Designing a minibinder for chicken S100-A11

The starting design is an 82-residue minibinder with four helices, and it has no reliably predicted position on its target, protein S100-A11 from Gallus gallus. Nothing here has been tested at the bench: the structures and the effects on binding are all computed.

Target sequence: MSKVSPTETERCIESLLAVFQRYAGREGDNLKLSKKEFRTFMNTELASFTKNQKDPAVVDRMMKRLDINSDGQLDFQEFLNLIGGIAVACHDALLVQPPHP

Starting binder sequence: SNFTEKLIKELEELANSDEDDTEILGEKAEDVKEMIEESEEENMPDIREVKAKLEFIIIFAPILPADMIKRVFLRMVLILRN

Computed backbone of the complex, before any changes:
């Protein structure tokens, strides 16, 4: 008897949901990220992207751009828009050599 | 065309820039996007693709490494040269 295992893509989706849920709801609504929860997520899980930021308000401005319904929180769809944007940037960067080899 | 050559030059200057402030790189991406929008060539396929990447940079630059942003500018140059 065999058991159907999730594909690599399905595992990636499950991992993204697990990460979102790890940070969402620490301050109430477990379906959304508050500004504080989003900042914690960015500085923990995407630290390589945020360590070179000199302005602490950068994360707040990014959250405002992602917050489609303007409720001050990010739902999972808005969170995925961030992840997708970063993934696209990584992919485009892989297609070229660095400008200064 | 003359516009495409100008666009390539602008993007190469950004890709090769010593600028490390990602907010400034995002502002410059916005300037280049406006240059495209004011042109008569905005709807050419390669220029539309470059415009879409500029819109992406404008949104995400605050959280991207500067070197990654510069590689995306270089990707745009390669698109226009094909």

Each mutant is made from the parent sequence, meaning the best binder design so far, and is compared with it.

1. With lysine in place of Arg71, is the binder predicted to lose grip on the target? No, its modelled grip tightens. Lys71, in the binder's fourth helix, rests against target Ala93 and Val96, where the arginine design has no settled position. Lysine's slimmer tip may let its hydrocarbon stem fit these small nonpolar residues while keeping the positive charge. This mutant becomes the parent sequence.

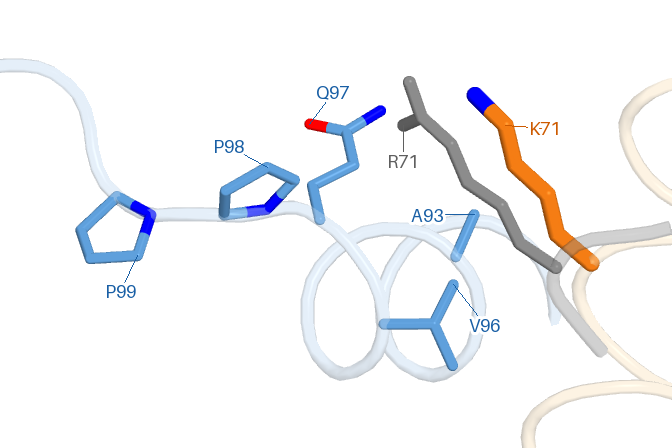
Lysine in place of Arg71 near target Ala93 and Val96, with the old side chain gray, the new one orange and target residues blue. In every panel, a dashed line is a polar contact in that particular model; the text goes by what most predictions agree on, which may be fewer bonds.

2. Does a mutant with tryptophan in place of both Ile58 and Leu78, and valine in place of Arg75, bind more tightly or more loosely in the prediction? Probably more loosely. In the parent, binder Ile58 makes a backbone hydrogen bond to target Arg65, binder Arg75 lies against target Asp92, Leu95 and Val96, and binder Leu78 grazes that valine. The mutant cannot be placed with confidence. Two bulky rings may be hard to accommodate, or the long, positive arginine may be missed beside the aspartate. The parent sequence stays.

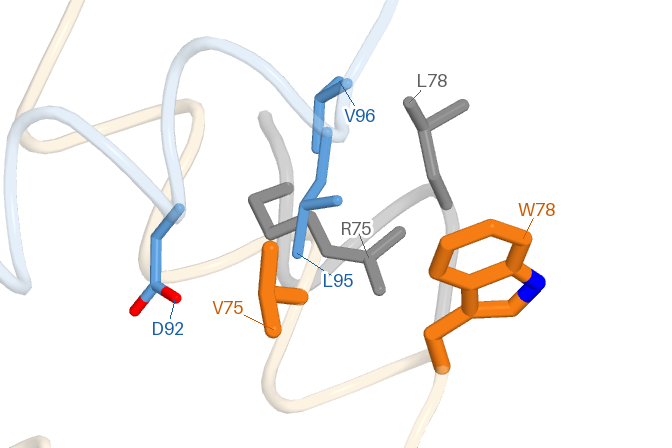
Valine in place of Arg75 and tryptophan in place of Leu78, with target Asp92, Leu95 and Val96.

3. Where does a mutant with tyrosine in place of Thr22 and phenylalanine in place of Ile59 stand against the parent sequence? Far ahead in predicted binding. In the binder's second helix, Thr22 only brushes target Gln53, whereas Tyr22 lies against target Gln53 and Val58 and hydrogen-bonds to Arg61. In the third helix, binder Ile59 skims target Met62 and Arg65, whereas Phe59 presses on both and on Leu66, with a backbone hydrogen bond to Arg65. The rings seem to fill space the shorter side chains leave open, though their shares of the gain cannot be separated. Binder Phe60 gives up target Leu82, and binder Met68 gives up target Cys90. Both mutations are carried forward.

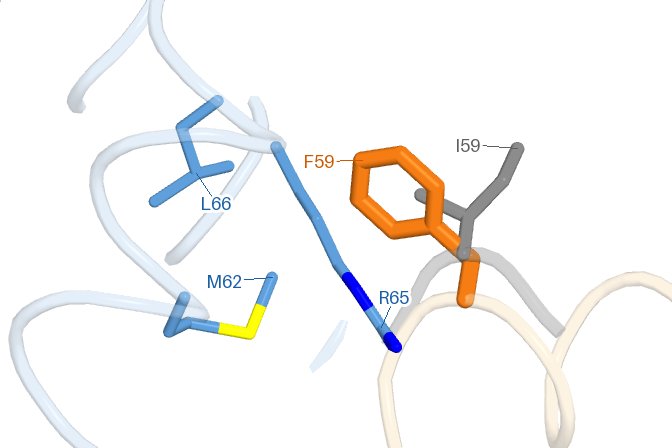
Phenylalanine in place of Ile59, with target Met62, Arg65 and Leu66.

4. Should asparagine in place of Tyr22 be avoided? Yes, predicted binding drops. Asparagine scarcely reaches target Gln53, and loses both the contact with target Val58 and the hydrogen bond to Arg61. Among the shifts elsewhere, binder Asp20 gains a salt bridge to target Lys54, but this does not make up the difference. As the only mutation, it suggests that position 22 needs tyrosine's reach and broad ring, beyond just a polar group. Tyr22 stays.

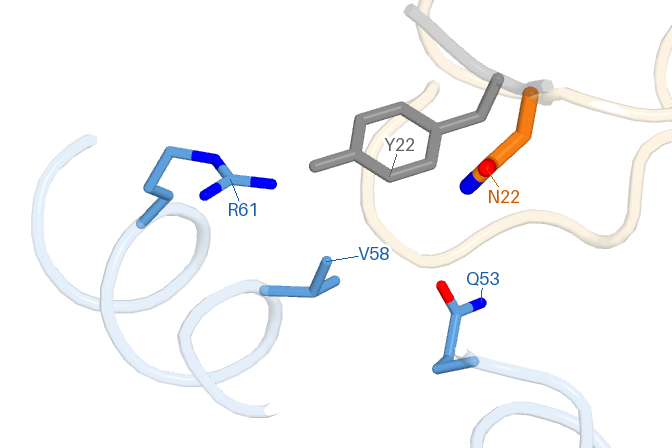
Asparagine in place of Tyr22, with target Gln53, Val58 and Arg61.

5. With histidine in place of Pro62, tyrosine in place of Lys71 and phenylalanine in place of Leu78, would the binder lose grip? Yes, its predicted grip loosens greatly. In the parent, Pro62 in the binder's loop sits against target Met62 and Arg65, while binder Lys71 and Leu78 both meet target Val96. The mutant has no dependable position on the target. Losing proline's rigidity could unsettle the loop, or the new rings could crowd the fourth helix's contacts. None of the mutations is kept.

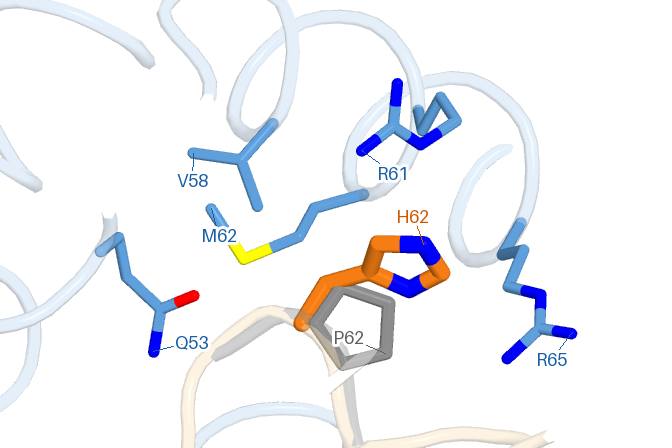
Histidine in place of binder Pro62, with target Gln53, Arg61, Met62 and Arg65.

6. Is binding tighter or looser with isoleucine in place of Thr4, phenylalanine in place of Ile63 and arginine in place of Leu78? Looser, the prediction says. Position 4, in the first helix, makes no lasting target contact either way. The binder's loop residue Ile63 nestles among target Met42, Met62, Leu82 and Ile86, and Phe63 trades Met42 and Ile86 for Arg65 and Leu66. Binder Phe59 meanwhile loses target Met62 and Leu66, so the two rings may compete for one surface. Binder Arg78 adds a hydrogen bond to the backbone of target Val96, but the set is dropped.

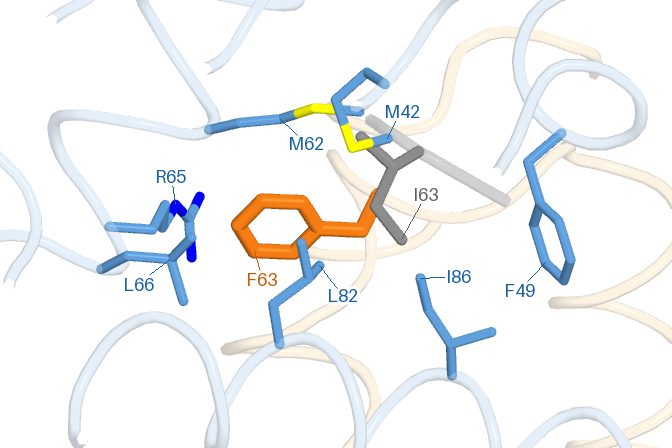
Phenylalanine in place of Ile63, with target Met42, Met62, Arg65, Leu66, Leu82 and Ile86.

7. How does a mutant with glutamate in place of Tyr22 and histidine in place of Phe60 compare with the parent sequence? It falls far behind in computed binding. In the parent, binder Tyr22 engages target Gln53, Val58 and Arg61, and binder Phe60, in the third helix, covers target Met62 and Gly85. No clear arrangement emerges for the mutant. Both replacements are smaller and more polar, which plausibly costs nonpolar packing, though neither can be blamed alone. The parent sequence is unchanged.

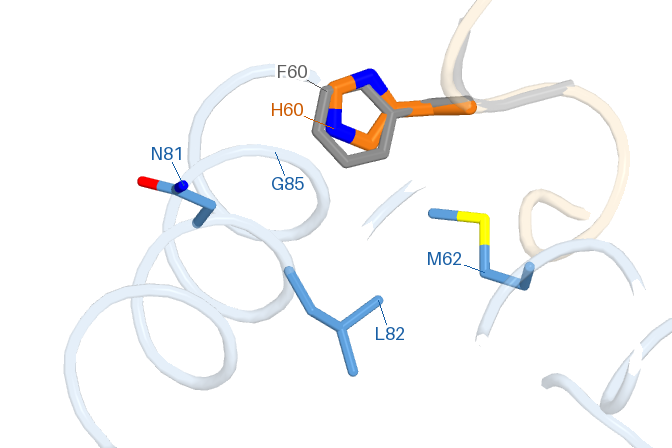
Histidine in place of Phe60, with target Met62, Asn81, Leu82 and Gly85.

8. Should phenylalanine in place of both Lys71 and Leu74 be avoided? Yes, the pair is expected to weaken binding. In the fourth helix, Phe71 keeps target Ala93 and Val96 and adds Gln97, while Phe74 meets Val96 as leucine does. However, binder Met68 leaves target Phe49 and binder Leu78 leaves target Val96. The added bulk may shift the helix, but with gains at binder Phe60 and Pro62 too, the contacts give no clear explanation. Neither mutation is kept.

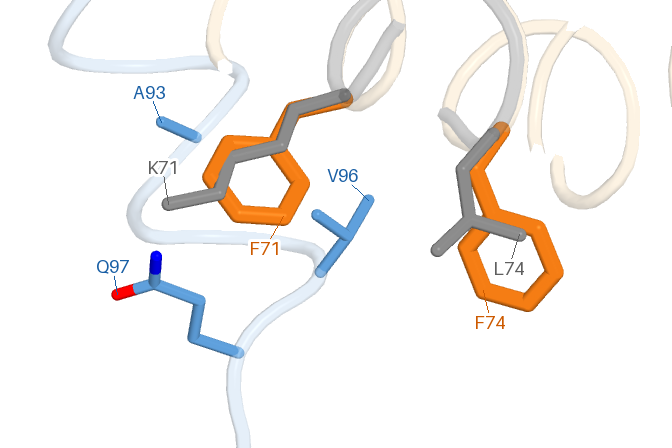
Phenylalanine in place of Lys71 and Leu74, with target Ala93, Val96 and Gln97.

9. Would tryptophan in place of Phe60, phenylalanine in place of Pro62 and valine in place of Pro65 loosen the binder's hold? Yes, its modelled hold weakens. Binder Trp60 keeps target Gly85 but exchanges Met62 for Leu66 and Leu82. Binder Phe62 keeps proline's partners, and binder Val65 adds a backbone hydrogen bond with target Phe49 and spreads onto Thr50 and Lys51. Yet binder Phe59 again loses target Met62 and Leu66, and binder Tyr22 loses target Val58. The new contacts seem to displace more useful ones. The parent sequence stays.

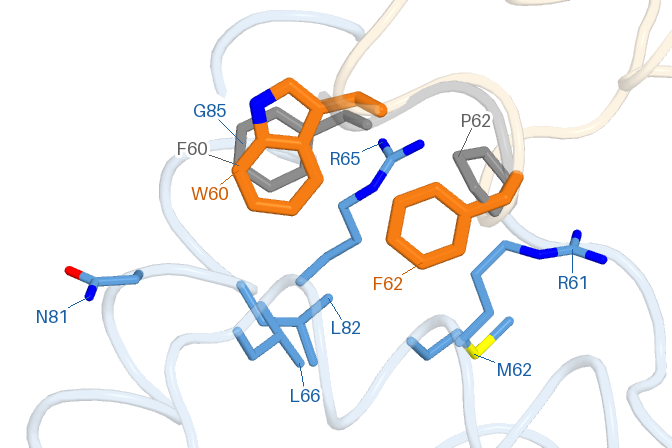
Tryptophan in place of Phe60 and phenylalanine in place of Pro62, with target Met62, Arg65, Leu66, Leu82 and Gly85.

10. With histidine in place of Ile58, valine in place of Ile63 and glutamine in place of Leu78, does the mutant bind more tightly or more loosely? Slightly more tightly, as computed. Binder His58 keeps the backbone hydrogen bond to target Arg65, and binder Val63 reaches the same nonpolar residues as isoleucine. Binder Gln78 still meets target Val96 and adds a hydrogen bond to the backbone of Leu95, which leucine's side chain cannot make. Binder Met68 also regains target Cys90. Either addition may help, and all three mutations enter the parent sequence.

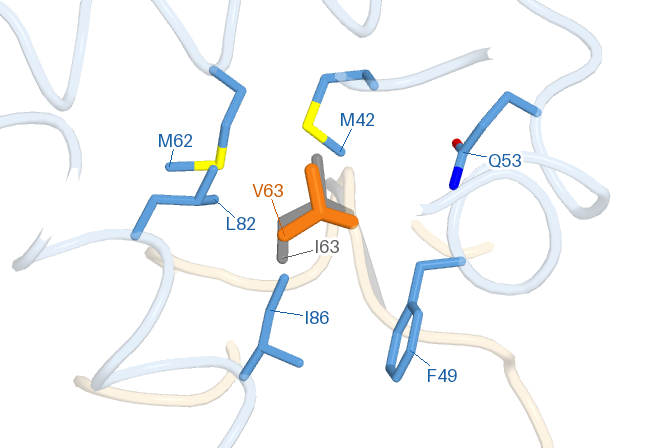
Valine in place of Ile63, with target Met42, Met62, Leu82 and Ile86.

11. Where does a mutant with tyrosine in place of Pro65, phenylalanine in place of Arg75 and isoleucine in place of Gln78 stand? Far behind the parent sequence in predicted binding. Binder Tyr65 keeps target Phe49 and adds hydrogen bonds to Lys51 and the backbone of Ser48. But binder Phe75 offers target Asp92 no positive charge, and binder Ile78 lacks glutamine's hydrogen bond. Binder Phe59, Pro62 and Met68 also lose contacts with target Met62, Gln53 and Phe49, respectively. A disturbed loop and the missing charge are both possible causes. The set is discarded.

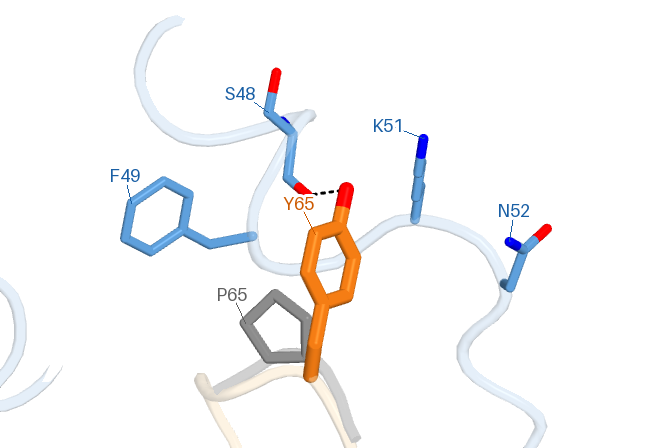
Tyrosine in place of Pro65, with target Ser48, Phe49 and Lys51.

12. Should proline in place of Phe56 be avoided? Not necessarily, since predicted binding is about the same. Phe56, in the binder's third helix, lies across target Gly85, Val88 and Ala89, while proline makes no lasting contact. The ring appears dispensable, perhaps because other contacts adjust, with binder Lys53 reaching target Asp92, for example. Proline often strains helices and brings no gain here, so it is not kept.

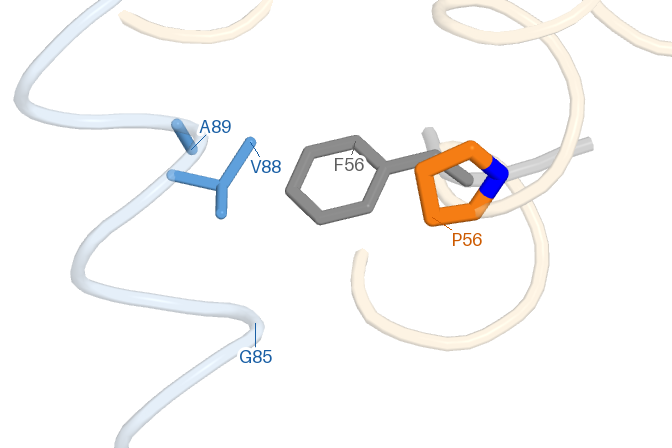
Proline in place of Phe56, with target Gly85, Val88 and Ala89.

13. With arginine in place of Phe56, would the binder lose grip? No, its predicted grip tightens slightly. Arginine gives up the ring's packing and only grazes target Val88. Binder Lys53 and Val72 gain target Asp92, while binder Val63 loses target Leu82 and binder Gln78 loses its hydrogen bond. Extra positive charge may suit the region around that aspartate, but the contacts do not settle the cause, as Lys53 also reaches it in the proline mutant. Arg56 joins the parent sequence.

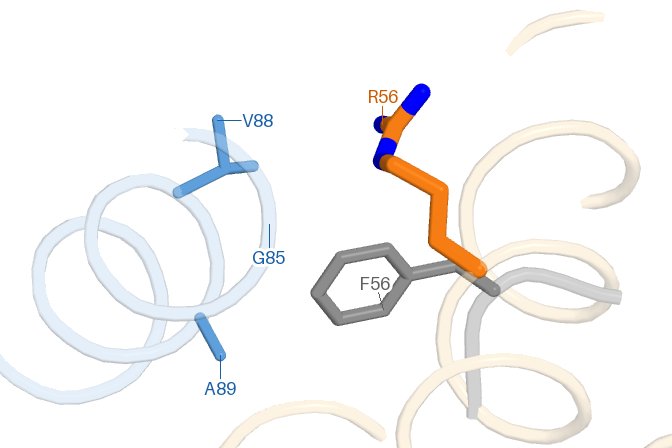
Arginine in place of Phe56, with target Gly85, Val88 and Ala89.

14. Does leucine in place of Gln78 make binding tighter or looser? Neither, as the mutant is predicted to bind about as well. Binder Gln78 rests on target Val96, whereas the restored leucine has no persistent partner. Nearby, binder Leu74 gains target Pro98 and binder Arg75 loses target Leu95. Position 78 appears to contribute little at this edge of the interface, and Gln78 stays.

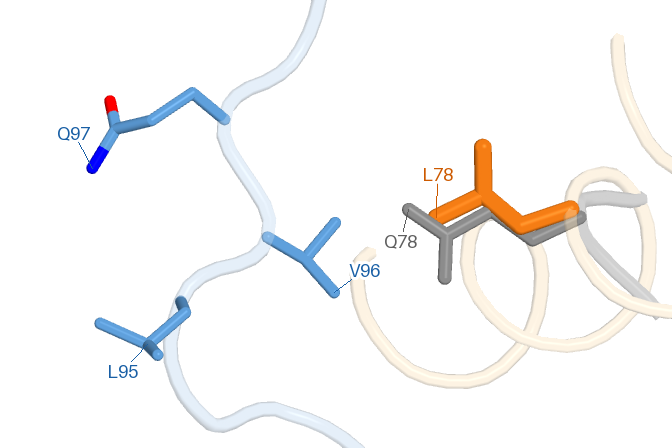
Leucine in place of Gln78, with target Leu95, Val96 and Gln97.

The best design overall is mutant 13, which differs from the start by Tyr22, Arg56, His58, Phe59, Val63, Lys71 and Gln78. It is predicted to bind far better than the starting design, with moderate confidence in the modelled interface.

Final binder sequence: SNFTEKLIKELEELANSDEDDYEILGEKAEDVKEMIEESEEENMPDIREVKAKLERIHFFAPVLPADMIKKVFLRMVQILRN

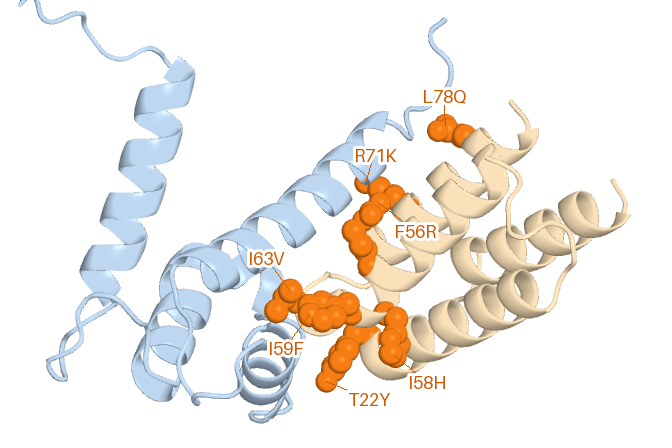
The final complex, with the target pale blue, the binder pale orange and side chains that differ from the start as orange spheres.

The predictions favor a binder that covers the nonpolar surface around target Met62 without crowding it. Binder Phe59 and Phe60 supply aromatic rings there, and a branched aliphatic residue at position 63 reaches target Met42 and Ile86. Binder position 22 does best with tyrosine, which both packs and hydrogen-bonds to target Arg61, the salt-bridge partner of binder Glu23. The binder's loop keeps Pro62 and Pro65, and its nonpolar Leu64 and Met68 between them cover target Phe49, Ala89 and Cys90.

Toward target Asp92 through Val96, the predictions favor long, positive side chains: binder Lys53 forms a salt bridge with the aspartate, and Lys71 and Arg75 lie along that stretch. Binder positions 56 and 78 are more forgiving. The predictions argue against a short polar residue at position 22 and, less certainly because these mutations come in groups, against replacing Phe60 or Arg75, exchanging the loop prolines, or adding aromatic bulk at positions 63 and 71.